User: A phenylalanine in a loop, just after a lysine and a proline, stands out at this site on a periplasmic sensor hybrid histidine kinase from Caballeronia.

The target, possibly one domain of the protein: MHDLHGVSVLLVEDESSIAMLMEDMLELLGCNVADCASTLEDACARAQSGSFDVAILDVNLGGHPVYPAAAILREREIPFVFSTGYGHGGVSNEYQGVTILAKPFAMVDLERAVISALASRR

The starting 88-residue minibinder: MRRRRRRRYRRRYGRRYSEFIRQAIEFLEWMREMIDNKLPEILKSGDIEEYYREKRRLIRKLRRFVEFFSEYDEELGDKFKELLKELQ

The two are predicted to dock like this:
Amino acid sequence: MHDLHGVSVLLVEDESSIAMLMEDMLELLGCNVADCASTLEDACARAQSGSFDVAILDVNLGGHPVYPAAAILREREIPFVFSTGYGHGGVSNEYQGVTILAKPFAMVDLERAVISALASRR
Amino acid sequence: MRRRRRRRYRRRYGRRYSEFIRQAIEFLEWMREMIDNKLPEILKSGDIEEYYREKRRLIRKLRRFVEFFSEYDEELGDKFKELLKELQ
């Protein structure tokens, strides 16, 4: 699927202008941003009870690692992608194999990351 | 405290400002590609309904970013404005 039409996304990003930009990018790829969380507490709540196909998780939420939310998603077998502002070395070895989007990333990299995460759904 | 919005905005976006700007530039480059290549390709394929739907979506997004950046980063705002003028 080239435009990811109908894919529902949980977006976890603490910076409102970056979140706005990412929502626009995802919408242009055909995704529906079902929910957006800006704090670890909200991310965990959405990860526990939300309904979506894939999540995009900023690794650092205002100084708090996103890993508690990632652990919830993993238990629910909901695929996810990490995004980072400072390179690939900032993600715990516990999550080897999870796609990491290093900012700034191109639209094609975002598209590929979401497709890859959905393909690994299990 | 009457005019603290600009100072608070700079302080709030200090560390994250360059991250946001670099990501916005990637988005700008993608929009350039859409305008120069993808939209003409859709039009050439004969799918007129899709052409206008996509064109309107791009115009809406561009207007949003022109408005946002006009206040805080005039150079980048001008780049989005240039793309908007090309579509209109």
């Amino acid at each position: 699927m080239h435009d990811l039409h109908g894919v529902s996304v949980l977006l976890v990003e603490d910076e409102s202008s970056i979140a706005m930009l990412m929502e626009d990018m995802l919408e242009l790829l055909g995704c529906n941003v079902a929910d957006c969380a800006s704090t670890l507490e909200d991310a965990c709540a959405r990860a526990q009870s939300g309904s979506f196909d894939v999540a995009i998780l900023d690794v650092n939420l205002g100084g708090h690692p996103v890993y508690p939310a990632a652990a919830i998603l993993r238990e629910r077998e909901i695929p996810f992608v990490f995004s980072t502002g400072y390179g690939h070395g900032g993600v715990s070895n516990e999550y080897q194999g999870v796609t990491i989007l290093a900012k700034p990333f191109a639209m094609v990299d975002l598209e590929r990351a979401v497709i890859s995460a959905l393909a690994s759904r299990r | 405290m009457r005019r603290r919005r600009r100072r608070r905005y700079r302080r709030r976006y200090g560390r994250r400002y360059s991250e946001f700007i670099r990501q916005a530039i990637e988005f700008l480059e993608w929009m350039r590609e859409m305008i120069d290549n993808k939209l003409p390709e859709i039009l050439k394929s004969g799918d007129i309904e899709e052409y206008y739907r996509e064109k309107r979506r791009l115009i809406r997004k561009l207007r949003r970013f022109v408005e946002f950046f006009s206040e805080y980063d005039e150079e980048l705002g001008d780049k989005f404005k240039e793309l908007l003028k090309e579509l209109q």

How should I read the effects of swaps in the binder?

Expert: Every structure and binding effect here is a computed prediction, not a measurement. Each mutant is built on and compared with the incumbent, the best design so far.

User: Binder Phe27, in the first helix, touches target Leu21, Met25, Leu28 and Met107. Phe68, in the second, touches target Met20. Would Phe27Met with Phe68Met likely compromise the binder's hold?

Expert: Unlikely; the hold would probably tighten, and this mutant becomes the incumbent. Met27 lies against target Met25 and Leu28, while Met68 still meets target Met20. Flexible chains may fit these greasy surfaces better than rigid rings, though neither swap can be credited alone.

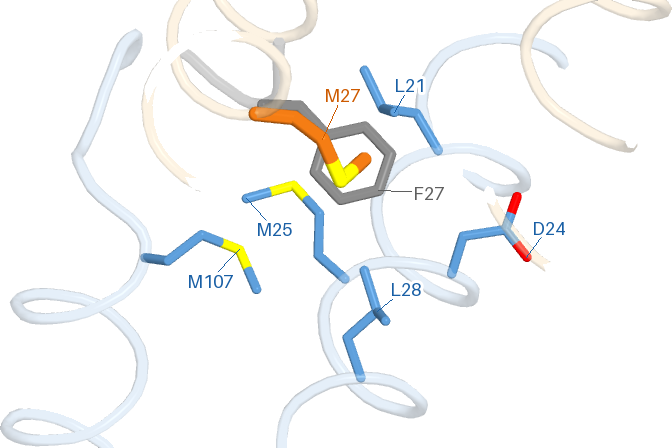
Phe27Met by target Leu21, Asp24, Met25, Leu28 and Met107, with the old side chain gray, the new orange and the target blue. Throughout, dashed lines are the polar contacts of just the one model drawn; the text counts only contacts that most of the models share.

User: Binder Arg5 has no steady contact, Arg16 forms salt bridges with target Glu13, Asp14 and Asp58, and Gln23 hydrogen-bonds to the target's Phe105 backbone. Would you expect Arg5Gln, Arg16Ala and Gln23His to help engagement?

Expert: No, they should hinder it greatly. Gln5 and Ala16 make no lasting contact. His23 nestles by target Leu21, Met25, Lys103 and Pro104 without the hydrogen bond. Losing that bond or the salt bridges could be responsible.

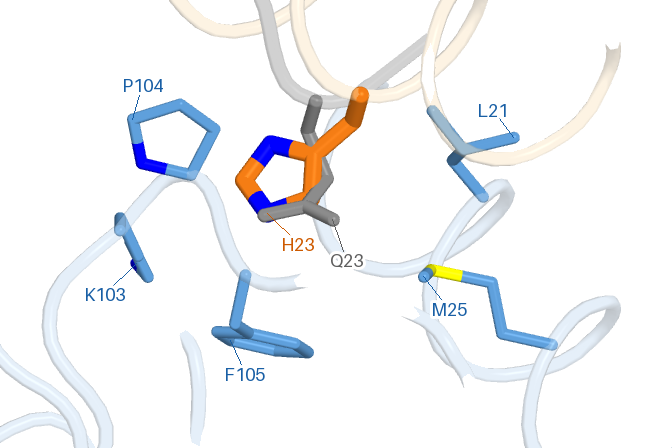
Gln23His by target Leu21, Met25, Lys103, Pro104 and Phe105.

User: Binder Arg16 has those acidic partners, and Arg64 pairs with target Asp24. Is the binder improved by Arg16Gln and Arg64Asn?

Expert: It appears not; predicted binding worsens. Gln16 rests on target Glu15, and Asn64 loses touch. Both neutral amides give up salt bridges, a plausible cost.

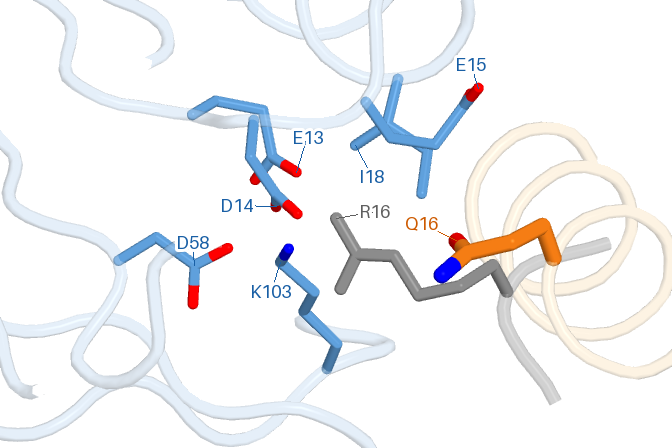
Arg16Gln by target Glu13, Asp14, Glu15, Ile18, Asp58 and Lys103.

User: Binder Ala24 grazes target Leu21, and Lys38 has no steady partner. Suppose Ala24Pro and Lys38Tyr were present, with Arg16Ser replacing the salt-bridging arginine. Would this be a poorer binder?

Expert: No, it is predicted to be about as good, and the incumbent stays. None of the new residues holds a contact, but the pose shifts: binder Phe20 bonds backbone to backbone with target Phe105, and binder Ile21 reaches target Leu21 and Met25. These gains may offset the lost salt bridges.

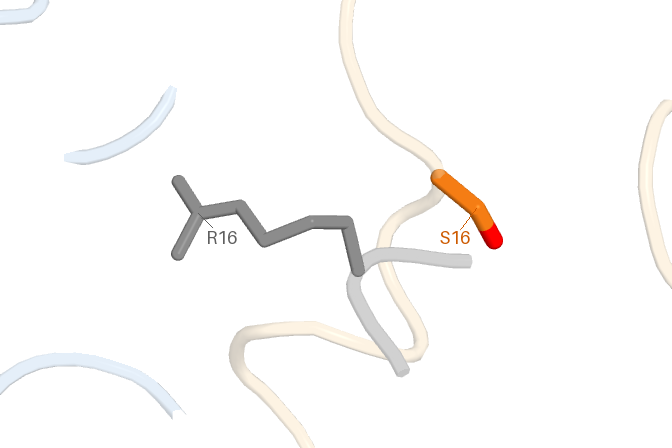
Arg16Ser, with the old binder laid onto the new pose and no target residue near enough to draw.

User: Binder Arg15 only brushes target Tyr86. Would Arg15Glu likely compromise the hold?

Expert: Unlikely; the hold probably stays the same, and the swap is not kept. The glutamate also just skims the ring, so charge seems to matter little here.

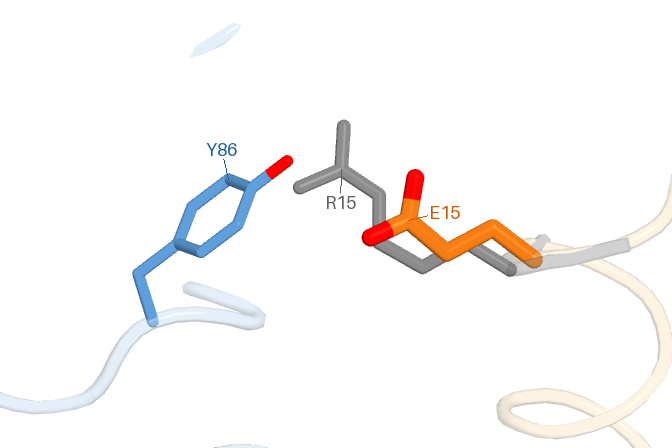
Arg15Glu by target Tyr86.

User: Would you expect Arg5Lys, at a binder loop position with no steady contact, to help engagement?

Expert: No, predicted engagement seems unaffected. Lysine keeps the charge and likewise finds no partner.

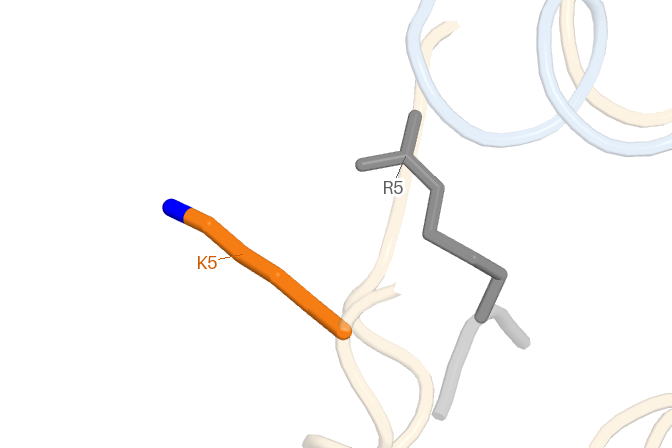
Arg5Lys, with the old binder laid onto the new pose and no target residue near enough to draw.

User: Binder Gln23 bonds to the target's Phe105 backbone, and Phe65 touches target Leu21 and Asp24. Is the binder improved by Gln23Phe and Phe65Tyr?

Expert: It appears not; predicted binding worsens sharply. Phe23 spreads across target Ile18, Leu21, Met25 and the Phe105 loop, and Tyr65 hydrogen-bonds to target Asp24. As with histidine, though, position 23 loses its backbone bond, which extra packing may not replace. Tyr65 could share the blame.

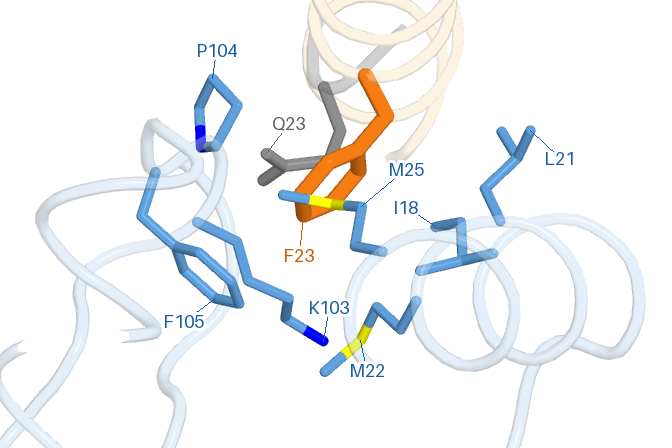
Gln23Phe by target Ile18, Leu21, Met22, Met25, Lys103, Pro104 and Phe105.

User: Binder Trp30 lies on target Leu28 and Met107. Suppose Trp30Phe were present. Would this be a poorer binder?

Expert: No, about as good in the prediction, so tryptophan stays. Phenylalanine reaches the same partners, suggesting a smaller nonpolar ring suffices.

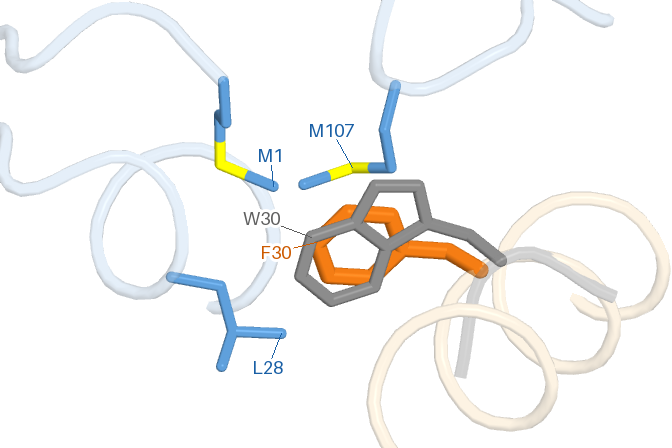
Trp30Phe by target Met1, Leu28 and Met107.

User: Binder Leu58, in the second helix, hardly reaches target Leu28. Would Leu58Ser likely compromise the hold?

Expert: Yes, likely compromising it severely. Ser58 has no steady contact, and binder Gln23 stops packing against target Phe105. Such small changes hardly explain the drop; leucine may brace the binder's own helices.

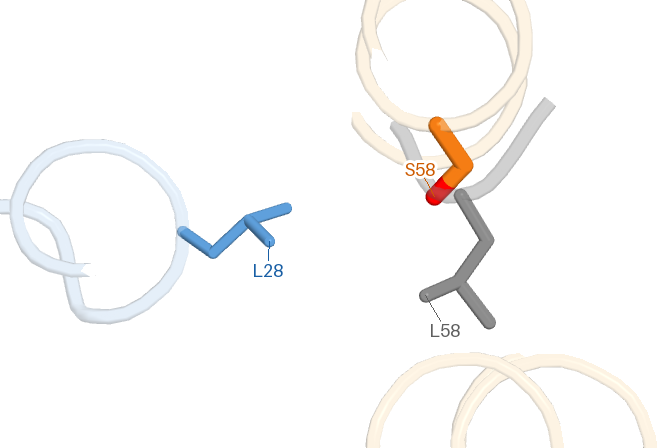
Leu58Ser by target Leu28.

User: Binder Arg12 sits in a loop without a lasting partner. Would you expect Arg12Leu to help engagement?

Expert: Yes, it should help, making this the new incumbent. Leu12 leans on target Glu15, binder Tyr9 settles on target Ser17 and Met20, and binder Arg10 pairs with target Glu15. Removing a charge from this arginine-rich stretch may let it lie against the target.

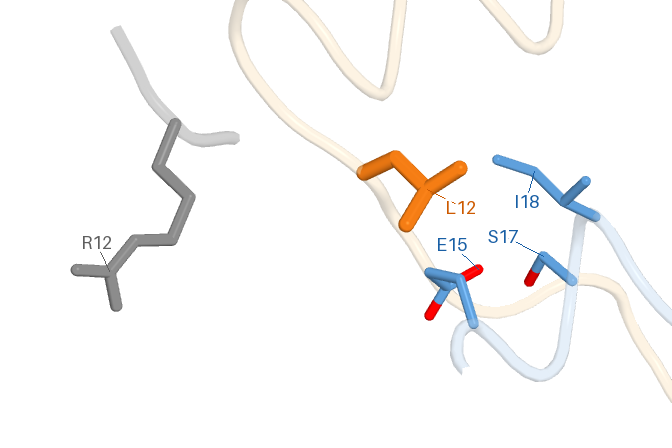
Arg12Leu by target Glu15, Ser17 and Ile18, with the old binder laid onto the new pose.

User: Binder Glu19 touches target Ile18 and forms a salt bridge with target Lys103. Is the binder improved by Glu19Lys?

Expert: It appears not; predicted binding is far weaker. Lys19 touches target Ile18 and Tyr86 but sits near Lys103, probably turning attraction into repulsion. The recent contacts of binder Tyr9 and Arg10 also vanish.

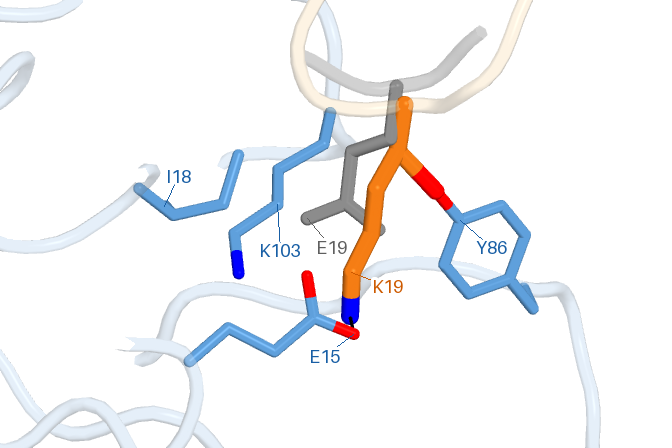
Glu19Lys by target Glu15, Ile18, Tyr86 and Lys103.

User: Binder Phe20 covers target Ser17, Ile18 and Leu21, while Met34 has no steady contact. Suppose Phe20Met and Met34Val were present. Would this be a poorer binder?

Expert: Yes, a poorer one is predicted. Met20 keeps the same partners and Val34 gains none, so contacts don't explain it. The flat ring may fit better, or valine may suit the helix less.

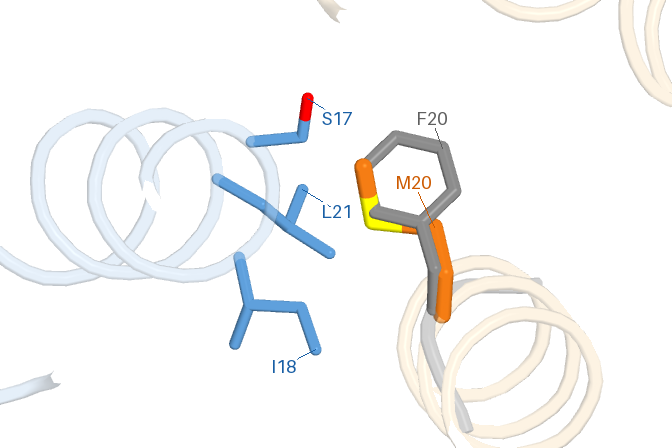
Phe20Met by target Ser17, Ile18 and Leu21.

User: Binder Arg15 grazes target Tyr86, Arg16 pairs with target Glu13 and Asp14, and Glu26 touches target Phe105 and Ala106. Would Arg15Glu, Arg16Glu and Glu26Asn likely compromise the hold?

Expert: Unlikely; the hold would probably tighten, and all three enter the incumbent. Binder Glu15 rests on target Tyr86, Glu16 on target Ile18, and Asn26 hydrogen-bonds to the target's Phe105 backbone. Binder Glu19 now bonds to the target's Tyr86 backbone, and Arg6 pairs with target Glu23. The new bonds may outweigh the lost salt bridges, but no single swap can be credited.

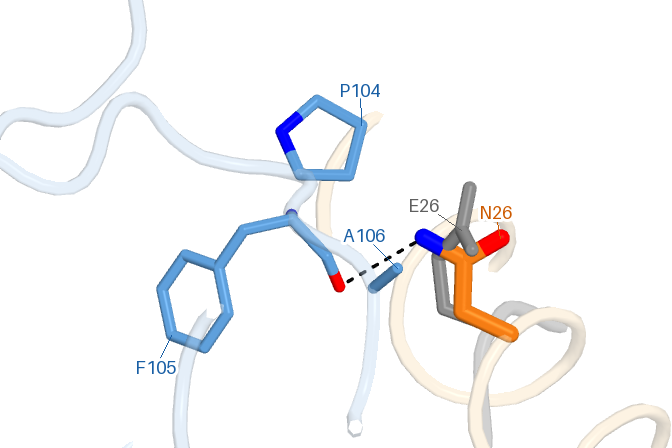
Glu26Asn by target Pro104, Phe105 and Ala106.

User: Binder Arg64 pairs with target Asp24, and Tyr72 has no steady partner. Would you expect Arg64Lys and Tyr72Leu to help engagement?

Expert: No, they should hinder it badly. Lys64 keeps the salt bridge and Leu72 stays clear of the target, so local contacts explain little. Binder Arg6, Glu16 and Glu19 lose contacts, hinting at a wider disturbance.

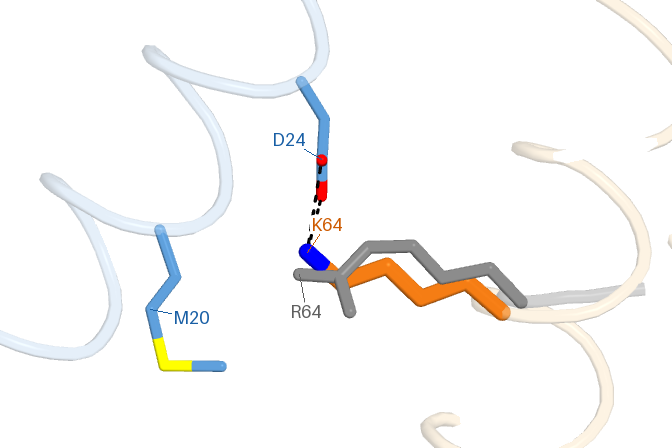
Arg64Lys by target Met20 and Asp24.

User: Binder Phe20 covers target Ser17, Ile18 and Leu21, Met34 now touches target Met1, and Phe65 meets target Asp24. Is the binder improved by Phe20Met, Met34Val and Phe65Leu?

Expert: It appears not; predicted binding falls steeply. Val34 keeps its partner, but Met20 loses target Ile18, Leu65 only skims the surface, and binder Glu19 loses its backbone bond. Removing both rings may leave the interface underfilled.

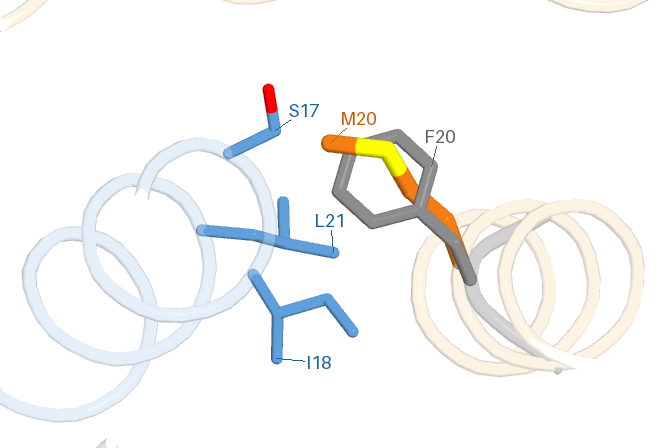
Phe20Met by target Ser17, Ile18 and Leu21.

User: Binder Trp30 now touches target Leu28, Leu29 and Met107. Suppose Trp30Tyr were present. Would this be a poorer binder?

Expert: Yes, the prediction is for a poorer one. Tyr30 loses target Leu28, and binder Arg6 and Glu19 lose their polar links. Since phenylalanine is tolerated in an earlier incumbent, the hydroxyl may be what this greasy patch dislikes.

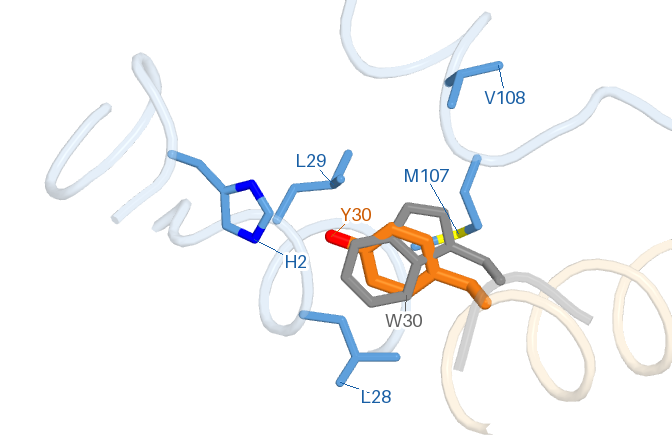
Trp30Tyr by target His2, Leu28, Leu29, Met107 and Val108.

User: Binder Arg10 has a backbone hydrogen bond with target Ser17, and Phe20 covers target Ser17, Ile18 and Leu21. Would Arg10His and Phe20Ile likely compromise the hold?

Expert: Yes, likely by a wide margin. His10 merely brushes Ser17, and Ile20 no longer reaches Leu21. The lost bond, the shorter branched side chain or both could be the cause.

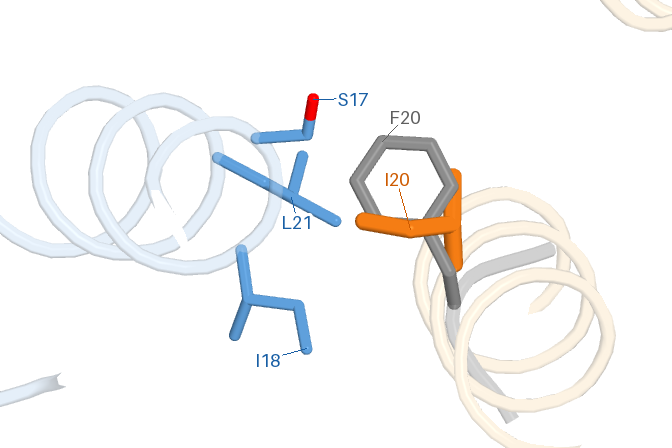
Phe20Ile by target Ser17, Ile18 and Leu21.

User: Which design is best overall?

Expert: The one carrying Arg12Leu, Arg15Glu, Arg16Glu, Glu26Asn, Phe27Met and Phe68Met, predicted to bind far better than the start, with a confidently modelled interface.

Its sequence: MRRRRRRRYRRLYGEEYSEFIRQAINMLEWMREMIDNKLPEILKSGDIEEYYREKRRLIRKLRRFVEMFSEYDEELGDKFKELLKELQ

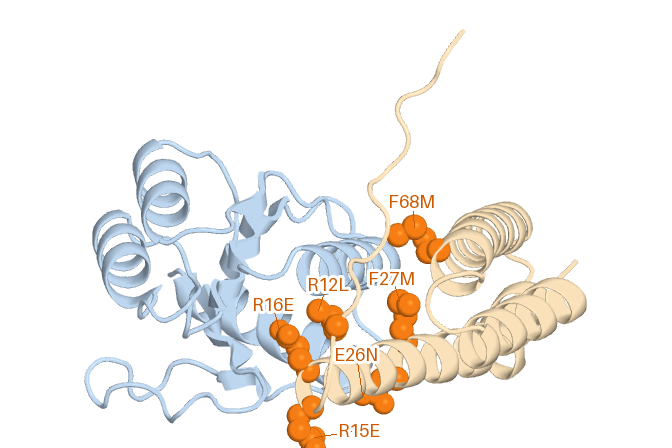
The final complex, with the target pale blue, the binder pale orange and side chains that differ from the start as orange spheres.

User: What does this target want from a binder?

Expert: The predictions favor nonpolar cover along the target helix from Ile18 to Leu29: phenylalanine at binder position 20, methionine at 27, and tryptophan or phenylalanine at 30. They favor amides at binder 23 and 26 that bond to the target's Phe105 backbone, and glutamate at binder 19 beside target Tyr86. Binder Lys61 and Arg64 supply positive charge for target Asp24, with Phe65 alongside, while leucine at 12 seems to settle the binder's loop.

They disfavor lysine at binder 19, tyrosine at 30 and serine at 58, despite that position's scant target contact. Replacing binder Gln23, Phe20, Arg64 or Phe65 also looks risky, though those swaps only appear alongside others.